# Designing a minibinder against 5-formyltetrahydrofolate cyclo-ligase

The target is 5-formyltetrahydrofolate cyclo-ligase from Bacteroidota.

Target sequence: MDKKELRKYIRELKKKYTQEERRLLSLEVWKKLEQDKHFQQAKIILAYWSLEDELYTHDFIKRWSREKIFLLPCVKGGELELRYFDGEEKLCPGEGYAIPEPVGEVFTDFDRIDLILVPGMAFDEAGNRLGRGKGYYDKILQNCKAYKIGVCFAFQFVEEVPTEPHDIRMDAVMK

Starting binder sequence: GPSIEEKFMKKLDKLAEELKEDEEDPDDLLNMLKSLERFAKSTGMSGNPALAEKVEALEKALEAAEEEEEEEHHHHHQ

The two are predicted to dock like this:
């Protein structure tokens, strides 16, 4: 199955779940992440503000933002930036796609990031990741040495993700 | 700078442009639109008539594009 076929297959599986079911499944994944030593030790975490069909992050980020620093990606002037998450009330529509984006201070010291929570369409046991095909996270992953945890629903964990030589692998997958 | 209403309208226009390019999966664009709708609700923008009209029009266009793609796959399997 090539990348395009796998994306289509995963999109069809996502349609079988309600928002409530996705929220409940997401809670189970976050419970597992909370027991992971890399999460427990992390002080600065690059995360994402989940879309409707992604593993739900909003309450998890808000809960842990009292103890940890969260960064979110955004687009400014056509360029990818990382900014501090300063609370949901500070998010607004940005220049990127339909994702609410942070308006906090720009963060540029990628070496200080302890952990990246990485969304994707599919992951496999080897840590390979299939993205949406936009190259958005590829640039982040190439420029950051932090520990990378792919986070997904169990149905997004597949036997084999097709790869290309420049694809960046996750250090772990949490499902 | 631009008002929050102008920012929402600009995002909707960008989604509409992405649909016209026909390189994006309509399911992904529809999911992004639904996420933007949820955000509009949380910021008090869901009652704005101009925003609501543009969202509805774009939803219909995206749903129609998704149905057309599914019909093409059925023809190939027949």
């Amino acid at each position: 199955m090539d990348k395009k076929e796998l994306r289509k297959y995963i999109r069809e599986l996502k349609k079988k779940y309600t928002q409530e079911e996705r929220r409940l499944l997401s809670l189970e994944v976050w419970k597992k992440l909370e027991q992971d030593k890399h999460f427990q030790q992390a002080k600065i975490i690059l995360a994402y503000w989940s879309l409707e069909d992604e593993l739900y992050t909003h309450d998890f980020i808000k809960r842990w933002s009292r103890e940890k620093i969260f960064l979110l990606p955004c687009v400014k002037g056509g360029e990818l930036e990382l900014r501090y998450f300063d609370g949901e009330e500070k998010l607004c529509p940005g220049e990127g796609y339909a994702i609410p984006e942070p308006v906090g201070e720009v963060f540029t010291d990628f070496d200080r990031i302890d952990l990246i929570l990485v969304p994707g369409m599919a992951f496999d046991e080897a840590g390979n990741r299939l993205g949406r095909g936009k190259g958005y996270y590829d640039k982040i992953l190439q420029n950051c040495k932090a520990y990378k945890i792919g986070v997904c629903f169990a149905f997004q964990f597949v036997e084999e993700v097709p790869t290309e030589p420049h694809d960046i692998r996750m250090d772990a997958v949490m499902k | 700078g631009p008002s929050i209403e102008e920012k929402f309208m600009k995002k909707l226009d960008k989604l509409a442009e992405e649909l016209k390019e026909d390189e994006e999966d309509p399911d992904d664009l529809l999911n992004m639109l639904k996420s933007l709708e949820r955000f509009a609700k949380s910021t008090g923008m869901s009652g704005n008539p101009a925003l609501a009209e543009k969202v509805e029009a774009l939803e219909k266009a995206l749903e129609a594009a998704e149905e057309e793609e599914e019909e093409e796959h059925h023809h190939h399997h027949q």

However believable they look, all structures and binding effects here are computed predictions, not measurements.

## Trial 1: What does K7R do?

Prediction: The effect is roughly neutral, so the starting design remains the current lead. Lys7, in the binder's first helix, rests against the target's Pro93. Arginine keeps the positive charge and that contact, and also reaches target Cys92, to no evident benefit.

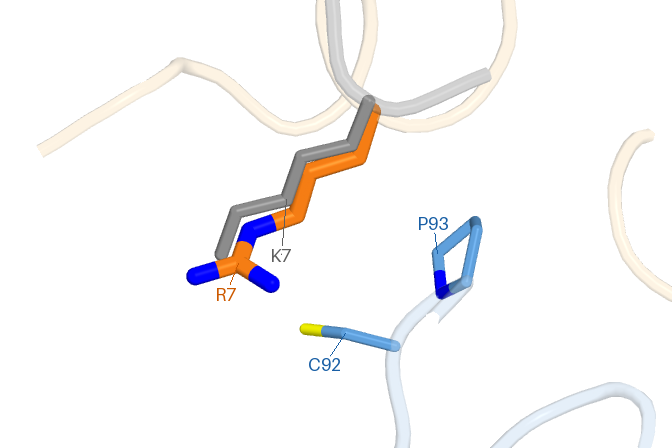
K7R beside target Cys92 and Pro93, with the old side chain in gray, the new one in orange and target residues in blue. These views use one predicted model apiece and draw its polar contacts as dashes; the description keeps to bonds found in a majority of the models.

## Trial 2: How do D27A and T43M fare?

Prediction: Their effect is positive, and both are carried forward. In the binder's second helix, Asp27 forms a salt bridge with target Lys15 but lies near the negative Glu12. Alanine gives up both attraction and repulsion, and only grazes target Arg11. Further along, Thr43 has no lasting contact, whereas methionine brushes target Glu89 and Leu91. Either reduced repulsion or longer reach could be responsible.

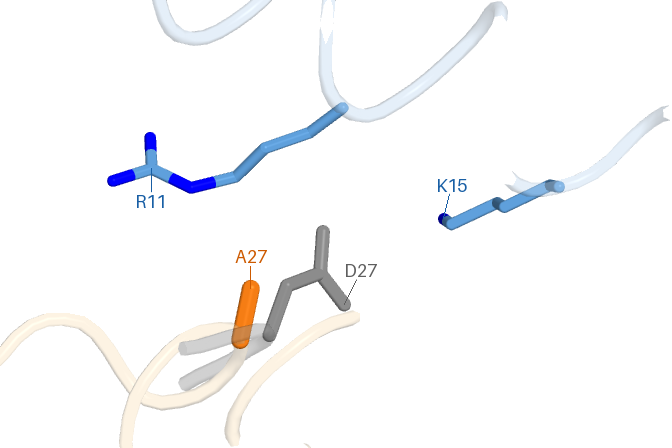
D27A with target Arg11 and Lys15.

## Trial 3: What follows from I4M, K14R and S42V?

Prediction: The trio has a positive effect and joins the current lead. In the first helix, position 4 shifts from target Pro93 to Cys92, while position 14 stays out of regular contact. In the second, valine settles against target Glu88, which serine only skims. Binder Lys11 and Leu36 also gain contact with Pro93. Closer packing along this target loop may explain the gain, though no single change can be credited.

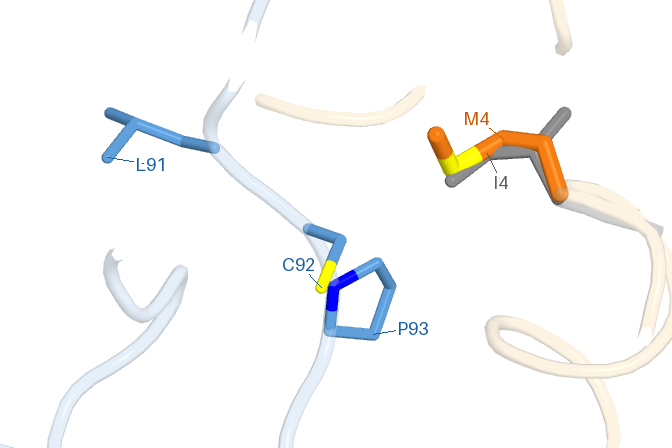
I4M near target Leu91, Cys92 and Pro93.

## Trial 4: What happens with D28T and R38L?

Prediction: The effect is strongly negative, and neither is kept. Both sit in the second helix, where Asp28 forms salt bridges with target Arg11 and Arg132. Binder Arg38 pairs with target Glu52 and hydrogen-bonds to His58 and the Ser50 backbone, although it lies near the positive Arg23. The variant cannot be placed reliably on the target, so its contacts are unknown. Losing Asp28's charge is one plausible cause.

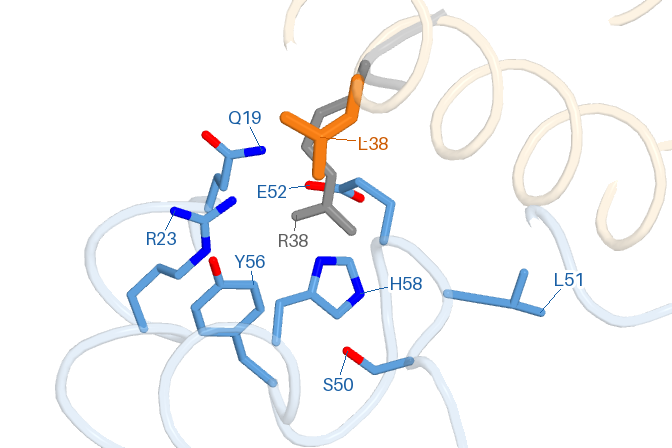
R38L among target residues including Arg23, Ser50, Glu52 and His58.

## Trial 5: What comes of F8R and E23Y?

Prediction: A large negative effect leaves the current lead in place. Phe8, in the first helix, lies against target Pro93, while Glu23, in the following loop, hardly reaches target Lys134. No dependable binding arrangement emerges for the variant. Aromatic rings pack well on proline, so a charge at position 8 may be a poor substitute, although E23Y could contribute.

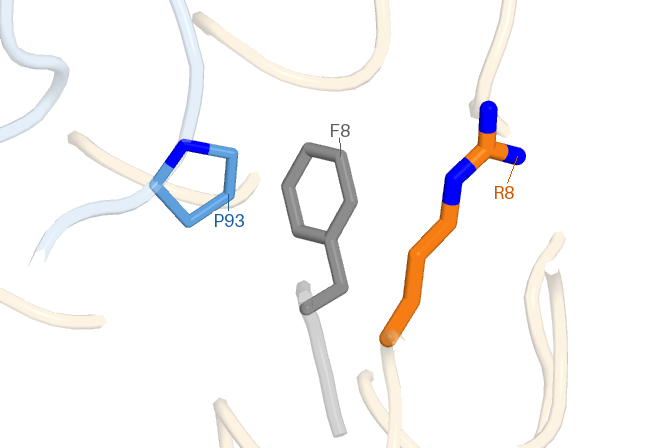
F8R beside target Pro93, with the variant laid onto the earlier design's pose.

## Trial 6: How does the binder respond to D28P and L36I?

Prediction: The pair is sharply negative in effect and is dropped. In the current lead's second helix, Asp28 pairs with target Arg11 and Arg132, and Leu36 nestles against target Pro93 and Ile99. Where the variant sits is uncertain. Proline removes the charge and may distort the helix, while isoleucine branches closer to the backbone and may fit differently.

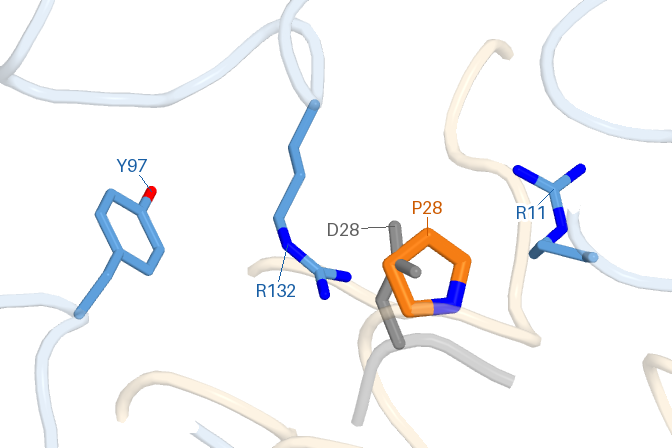
D28P with target Arg11, Tyr97 and Arg132.

## Trial 7: What do K7H, K11R and F39L do together?

Prediction: Their combined effect is negative, and none is retained. In the first helix, His7 still meets target Cys92 and Pro93. Binder Arg11 keeps lysine's packing and its hydrogen bond to the target's Gly94 backbone, but loses the bond to Gly96. In the second helix, Leu39 touches the same target residues as phenylalanine: Leu91, Cys92, Pro93 and Pro100.

Elsewhere, binder Arg38 gains contacts, but Asn31 and Ser35 lose hydrogen bonds to the target backbone, and Asp28 approaches the target's like-charged Asp53. The smaller side chain at 39 or the altered bonding at 11 may shift how the binder sits.

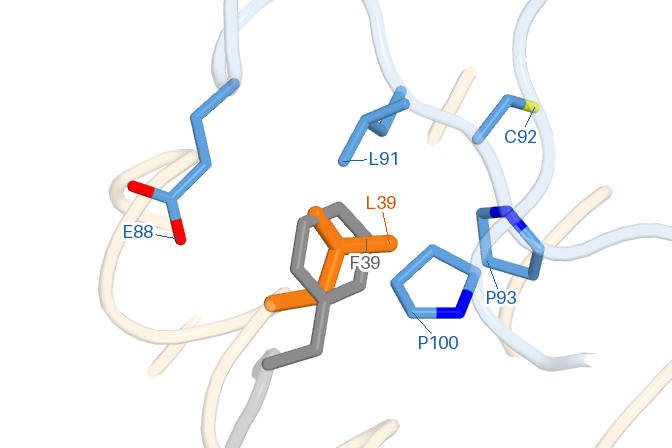
F39L against target Glu88, Leu91, Cys92, Pro93 and Pro100.

## Trial 8: What is the effect of F8L and S35T?

Prediction: It is about neutral, and the current lead stands. Leucine at binder position 8 still covers target Pro93. In the second helix, threonine preserves Ser35's contact with target Leu51 and its hydrogen bond to the Glu52 backbone. This suggests that a nonpolar side chain can serve at position 8 without being aromatic.

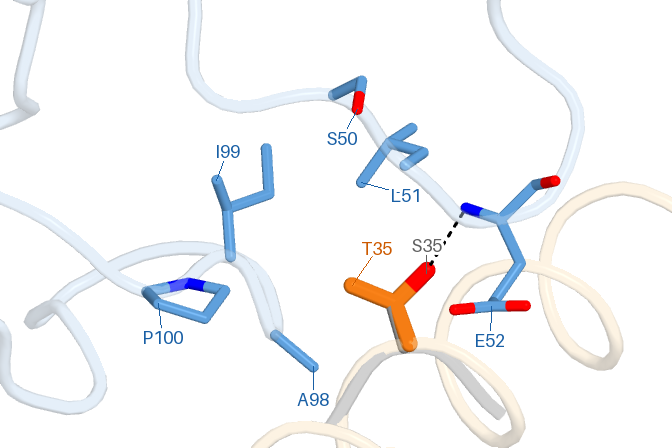
S35T among target residues including Leu51, Glu52 and Ile99.

## Trial 9: How do D28Y and L36Q turn out?

Prediction: Both are set aside after a strongly negative effect. The variant has no trustworthy placement on the target. Tyrosine lacks the charge that pairs binder Asp28 with target Arg11 and Arg132, and glutamine puts a polar group where Leu36 meets target Pro93 and Ile99. Every Asp28 replacement so far fares badly, suggesting that its charge matters, but each comes with another change.

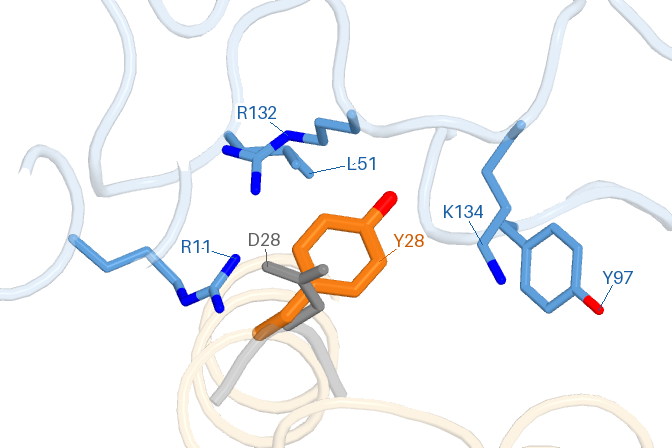
D28Y with target Arg11, Leu51, Tyr97, Arg132 and Lys134.

## Trial 10: What happens with E18M?

Prediction: This single change has a positive effect and enters the current lead. Glu18, in the first helix, makes no consistent target contact, whereas methionine lies against target Tyr97. Binder Glu24 also gains a hydrogen bond to that tyrosine, and Ser35 gains contact with target Ile99. A flexible, nonpolar side chain suits an aromatic ring and may help neighboring contacts settle.

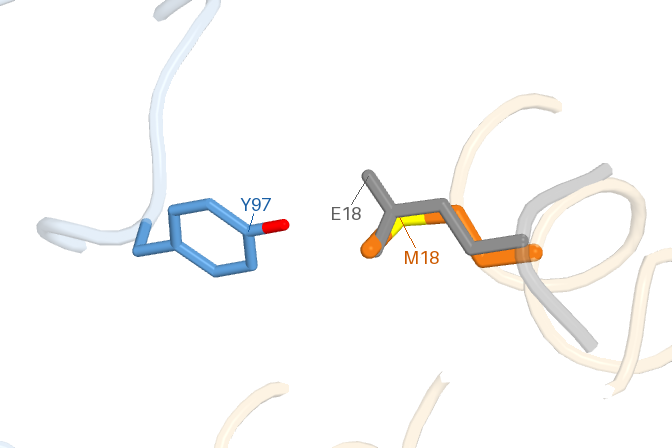
E18M beside target Tyr97.

## Trial 11: What results from K34N and F39I?

Prediction: The effect is heavily negative, so the current lead is unchanged. In the second helix, Lys34 leans on target Glu52, and Phe39 covers target Leu91, Cys92, Pro93 and Pro100. The modelled complex is too uncertain to show new contacts. Isoleucine may fill that patch poorly, or the shorter asparagine may fall short of Glu52.

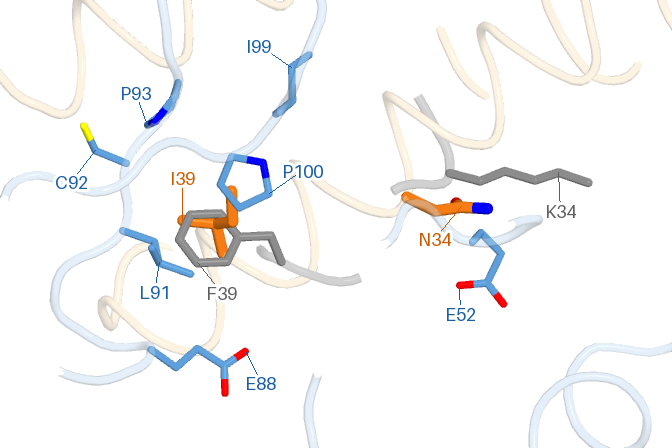
F39I and K34N with target residues including Glu52, Leu91, Pro93 and Pro100.

## Trial 12: What does E24K do?

Prediction: Its effect is strongly negative, and it is discarded. Glu24, in the binder's loop, forms a salt bridge with target Lys134, and both touches and hydrogen-bonds to target Tyr97. Lysine loses these interactions and sets a positive charge beside Lys134. Binder Asp25 also stops packing against target Arg11. With no other change involved, reversing the charge is the likely cause.

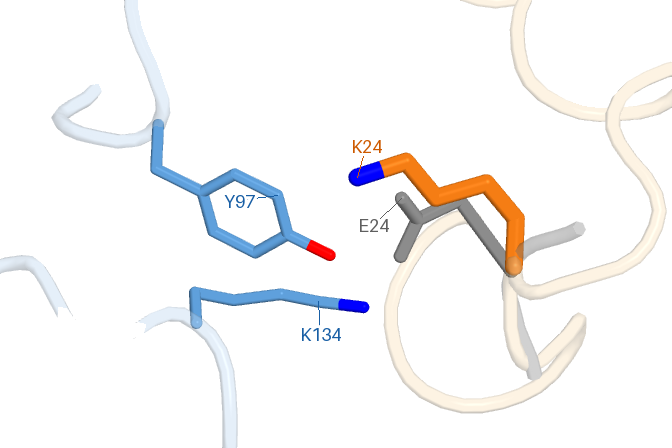
E24K with target Tyr97 and Lys134.

## Trial 13: How do D25Y, R38Q and M43H fare?

Prediction: Together they have a large negative effect, and none goes forward. At loop position 25, tyrosine still touches target Arg11 but loses aspartate's salt bridge. Binder Gln38 gives up the salt bridge to target Glu52 and only skims Gln19, Arg23 and Glu52. His43, like methionine, rests on target Glu89. Binder Met18 also loses contact with target Tyr97, as does Ser35 with Ile99. The lost charge at 25 is a plausible cause, but is not tested alone.

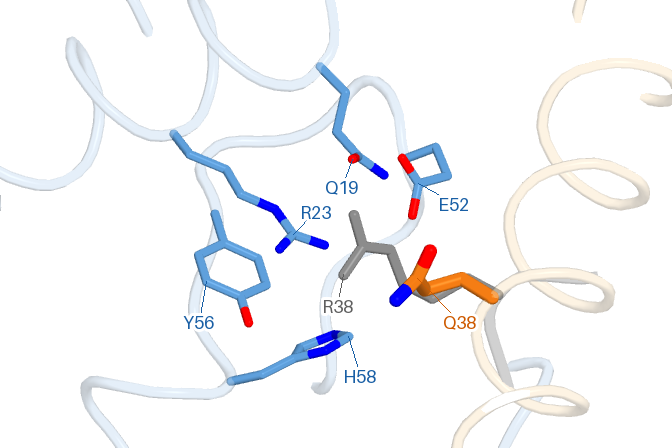
R38Q with target Gln19, Arg23, Glu52, Tyr56 and His58.

## Trial 14: How do N31V and R38Q fare?

Prediction: The effect is positive, and both become part of the current lead. In the second helix, valine trades Asn31's hydrogen bonds with target Asp53 for packing against Leu51, while still touching Asp53. Gln38 again loses the salt bridge to target Glu52, but also removes a positive charge near target Arg23. Added nonpolar contact, reduced repulsion or both may help. Since R38Q is tolerated here, the previous loss probably involves D25Y or M43H.

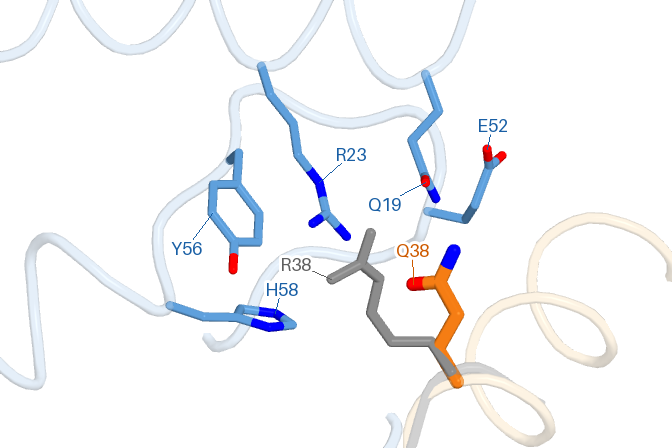
R38Q among target residues including Arg23, Glu52 and His58.

## Trial 15: What comes of S35T and H73D?

Prediction: With an essentially neutral effect, neither is adopted. Thr35 reproduces serine's contacts with target Leu51, Ile99 and the Glu52 backbone. In the third helix, His73 only brushes target Lys8, whereas aspartate forms a salt bridge with it. That pairing near the binder's end apparently adds little.

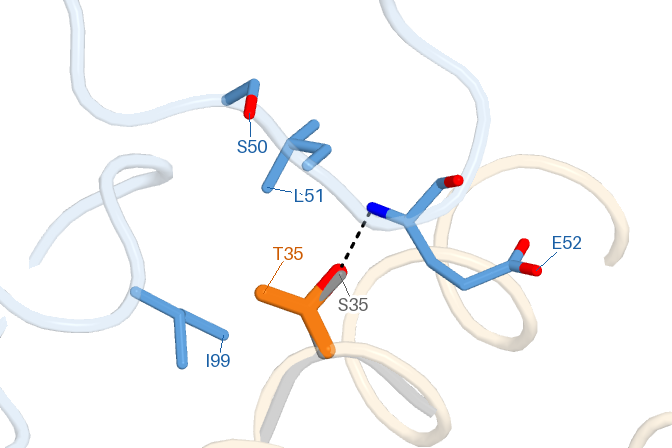
S35T beside target Ser50, Leu51, Glu52 and Ile99.

## Trial 16: What follows from E70D and H73D?

Prediction: The effect is close to neutral, and the current lead stays. Shortening Glu70 in the third helix leaves its negative charge near target Glu12. Binder Asp73 loses histidine's faint contact with target Lys8 and this time forms no salt bridge, suggesting that the pairing is easily lost.

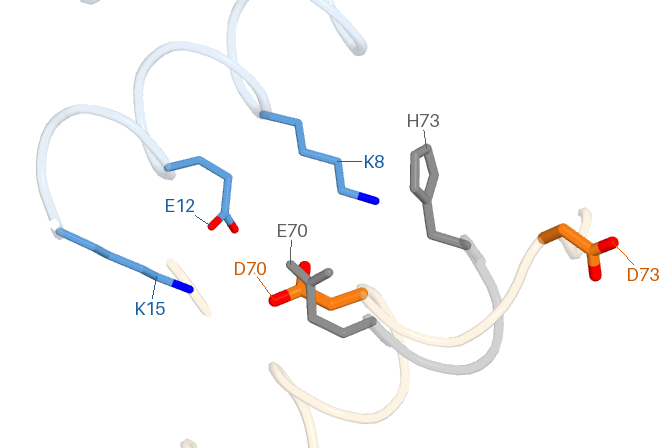
E70D and H73D with target Lys8, Glu12 and Lys15.

## Trial 17: What happens with F8E and H73T?

Prediction: A strongly negative effect keeps both out of the current lead. Binder Glu8 still touches target Pro93, and Thr73 gains a hydrogen bond to target Lys8. Target Cys92 loses contact with binder Phe39 and meets Met4 instead. Because position 73 tolerates aspartate, a charge against the nonpolar Pro93 is the likelier cause, consistent with the F8R and F8L trials.

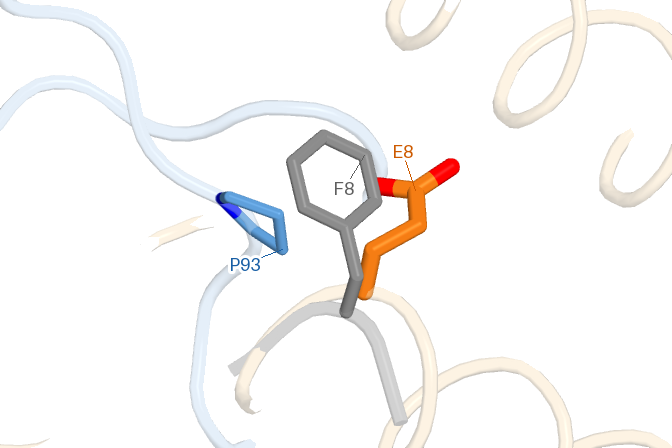
F8E beside target Pro93.

## Which design comes out best?

The best design is that of trial 14, with a large positive predicted effect relative to the start. It carries I4M, K14R, E18M, D27A, N31V, R38Q, S42V and T43M, and its interface is modelled with confidence.

Final binder sequence: GPSMEEKFMKKLDRLAEMLKEDEEDPADLLVMLKSLEQFAKVMGMSGNPALAEKVEALEKALEAAEEEEEEEHHHHHQ

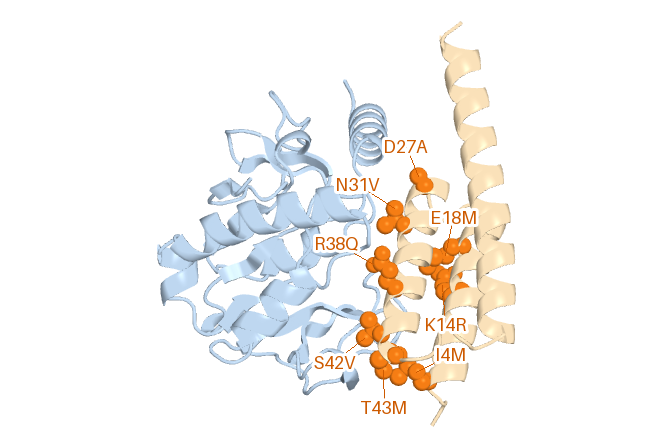
The whole final complex, with the target in pale blue, the binder in pale orange and side chains that differ from the start as orange spheres.

## What does this target want from a binder?

The predictions favor nonpolar cover for the target loop from Leu91 to Pro100. Binder Phe8, Leu36 and Phe39 gather around Pro93, Met32 meets Tyr97 and Ile99, and Lys11 hydrogen-bonds to the loop's backbone. Leucine appears acceptable at 8, whereas designs with leucine or isoleucine at 39 fare worse, albeit alongside other changes. Methionine is favored over glutamate at 18, although its Tyr97 contact does not persist in the final model.

They also favor acidic side chains facing the target's positive ones: binder Glu24 with Lys134, Asp25 with Arg11, and Asp28 with Arg11 and Arg132. Only Glu24 is tested by itself. Near target Leu51 and Glu52, they favor valine at 31 together with glutamine at 38, and either serine or threonine at 35.

The predictions argue against a charge at binder position 8, a positive charge at 24, and removing the acids at 25 and 28 or the ring at 39. An added salt bridge from position 73 brings no clear predicted gain.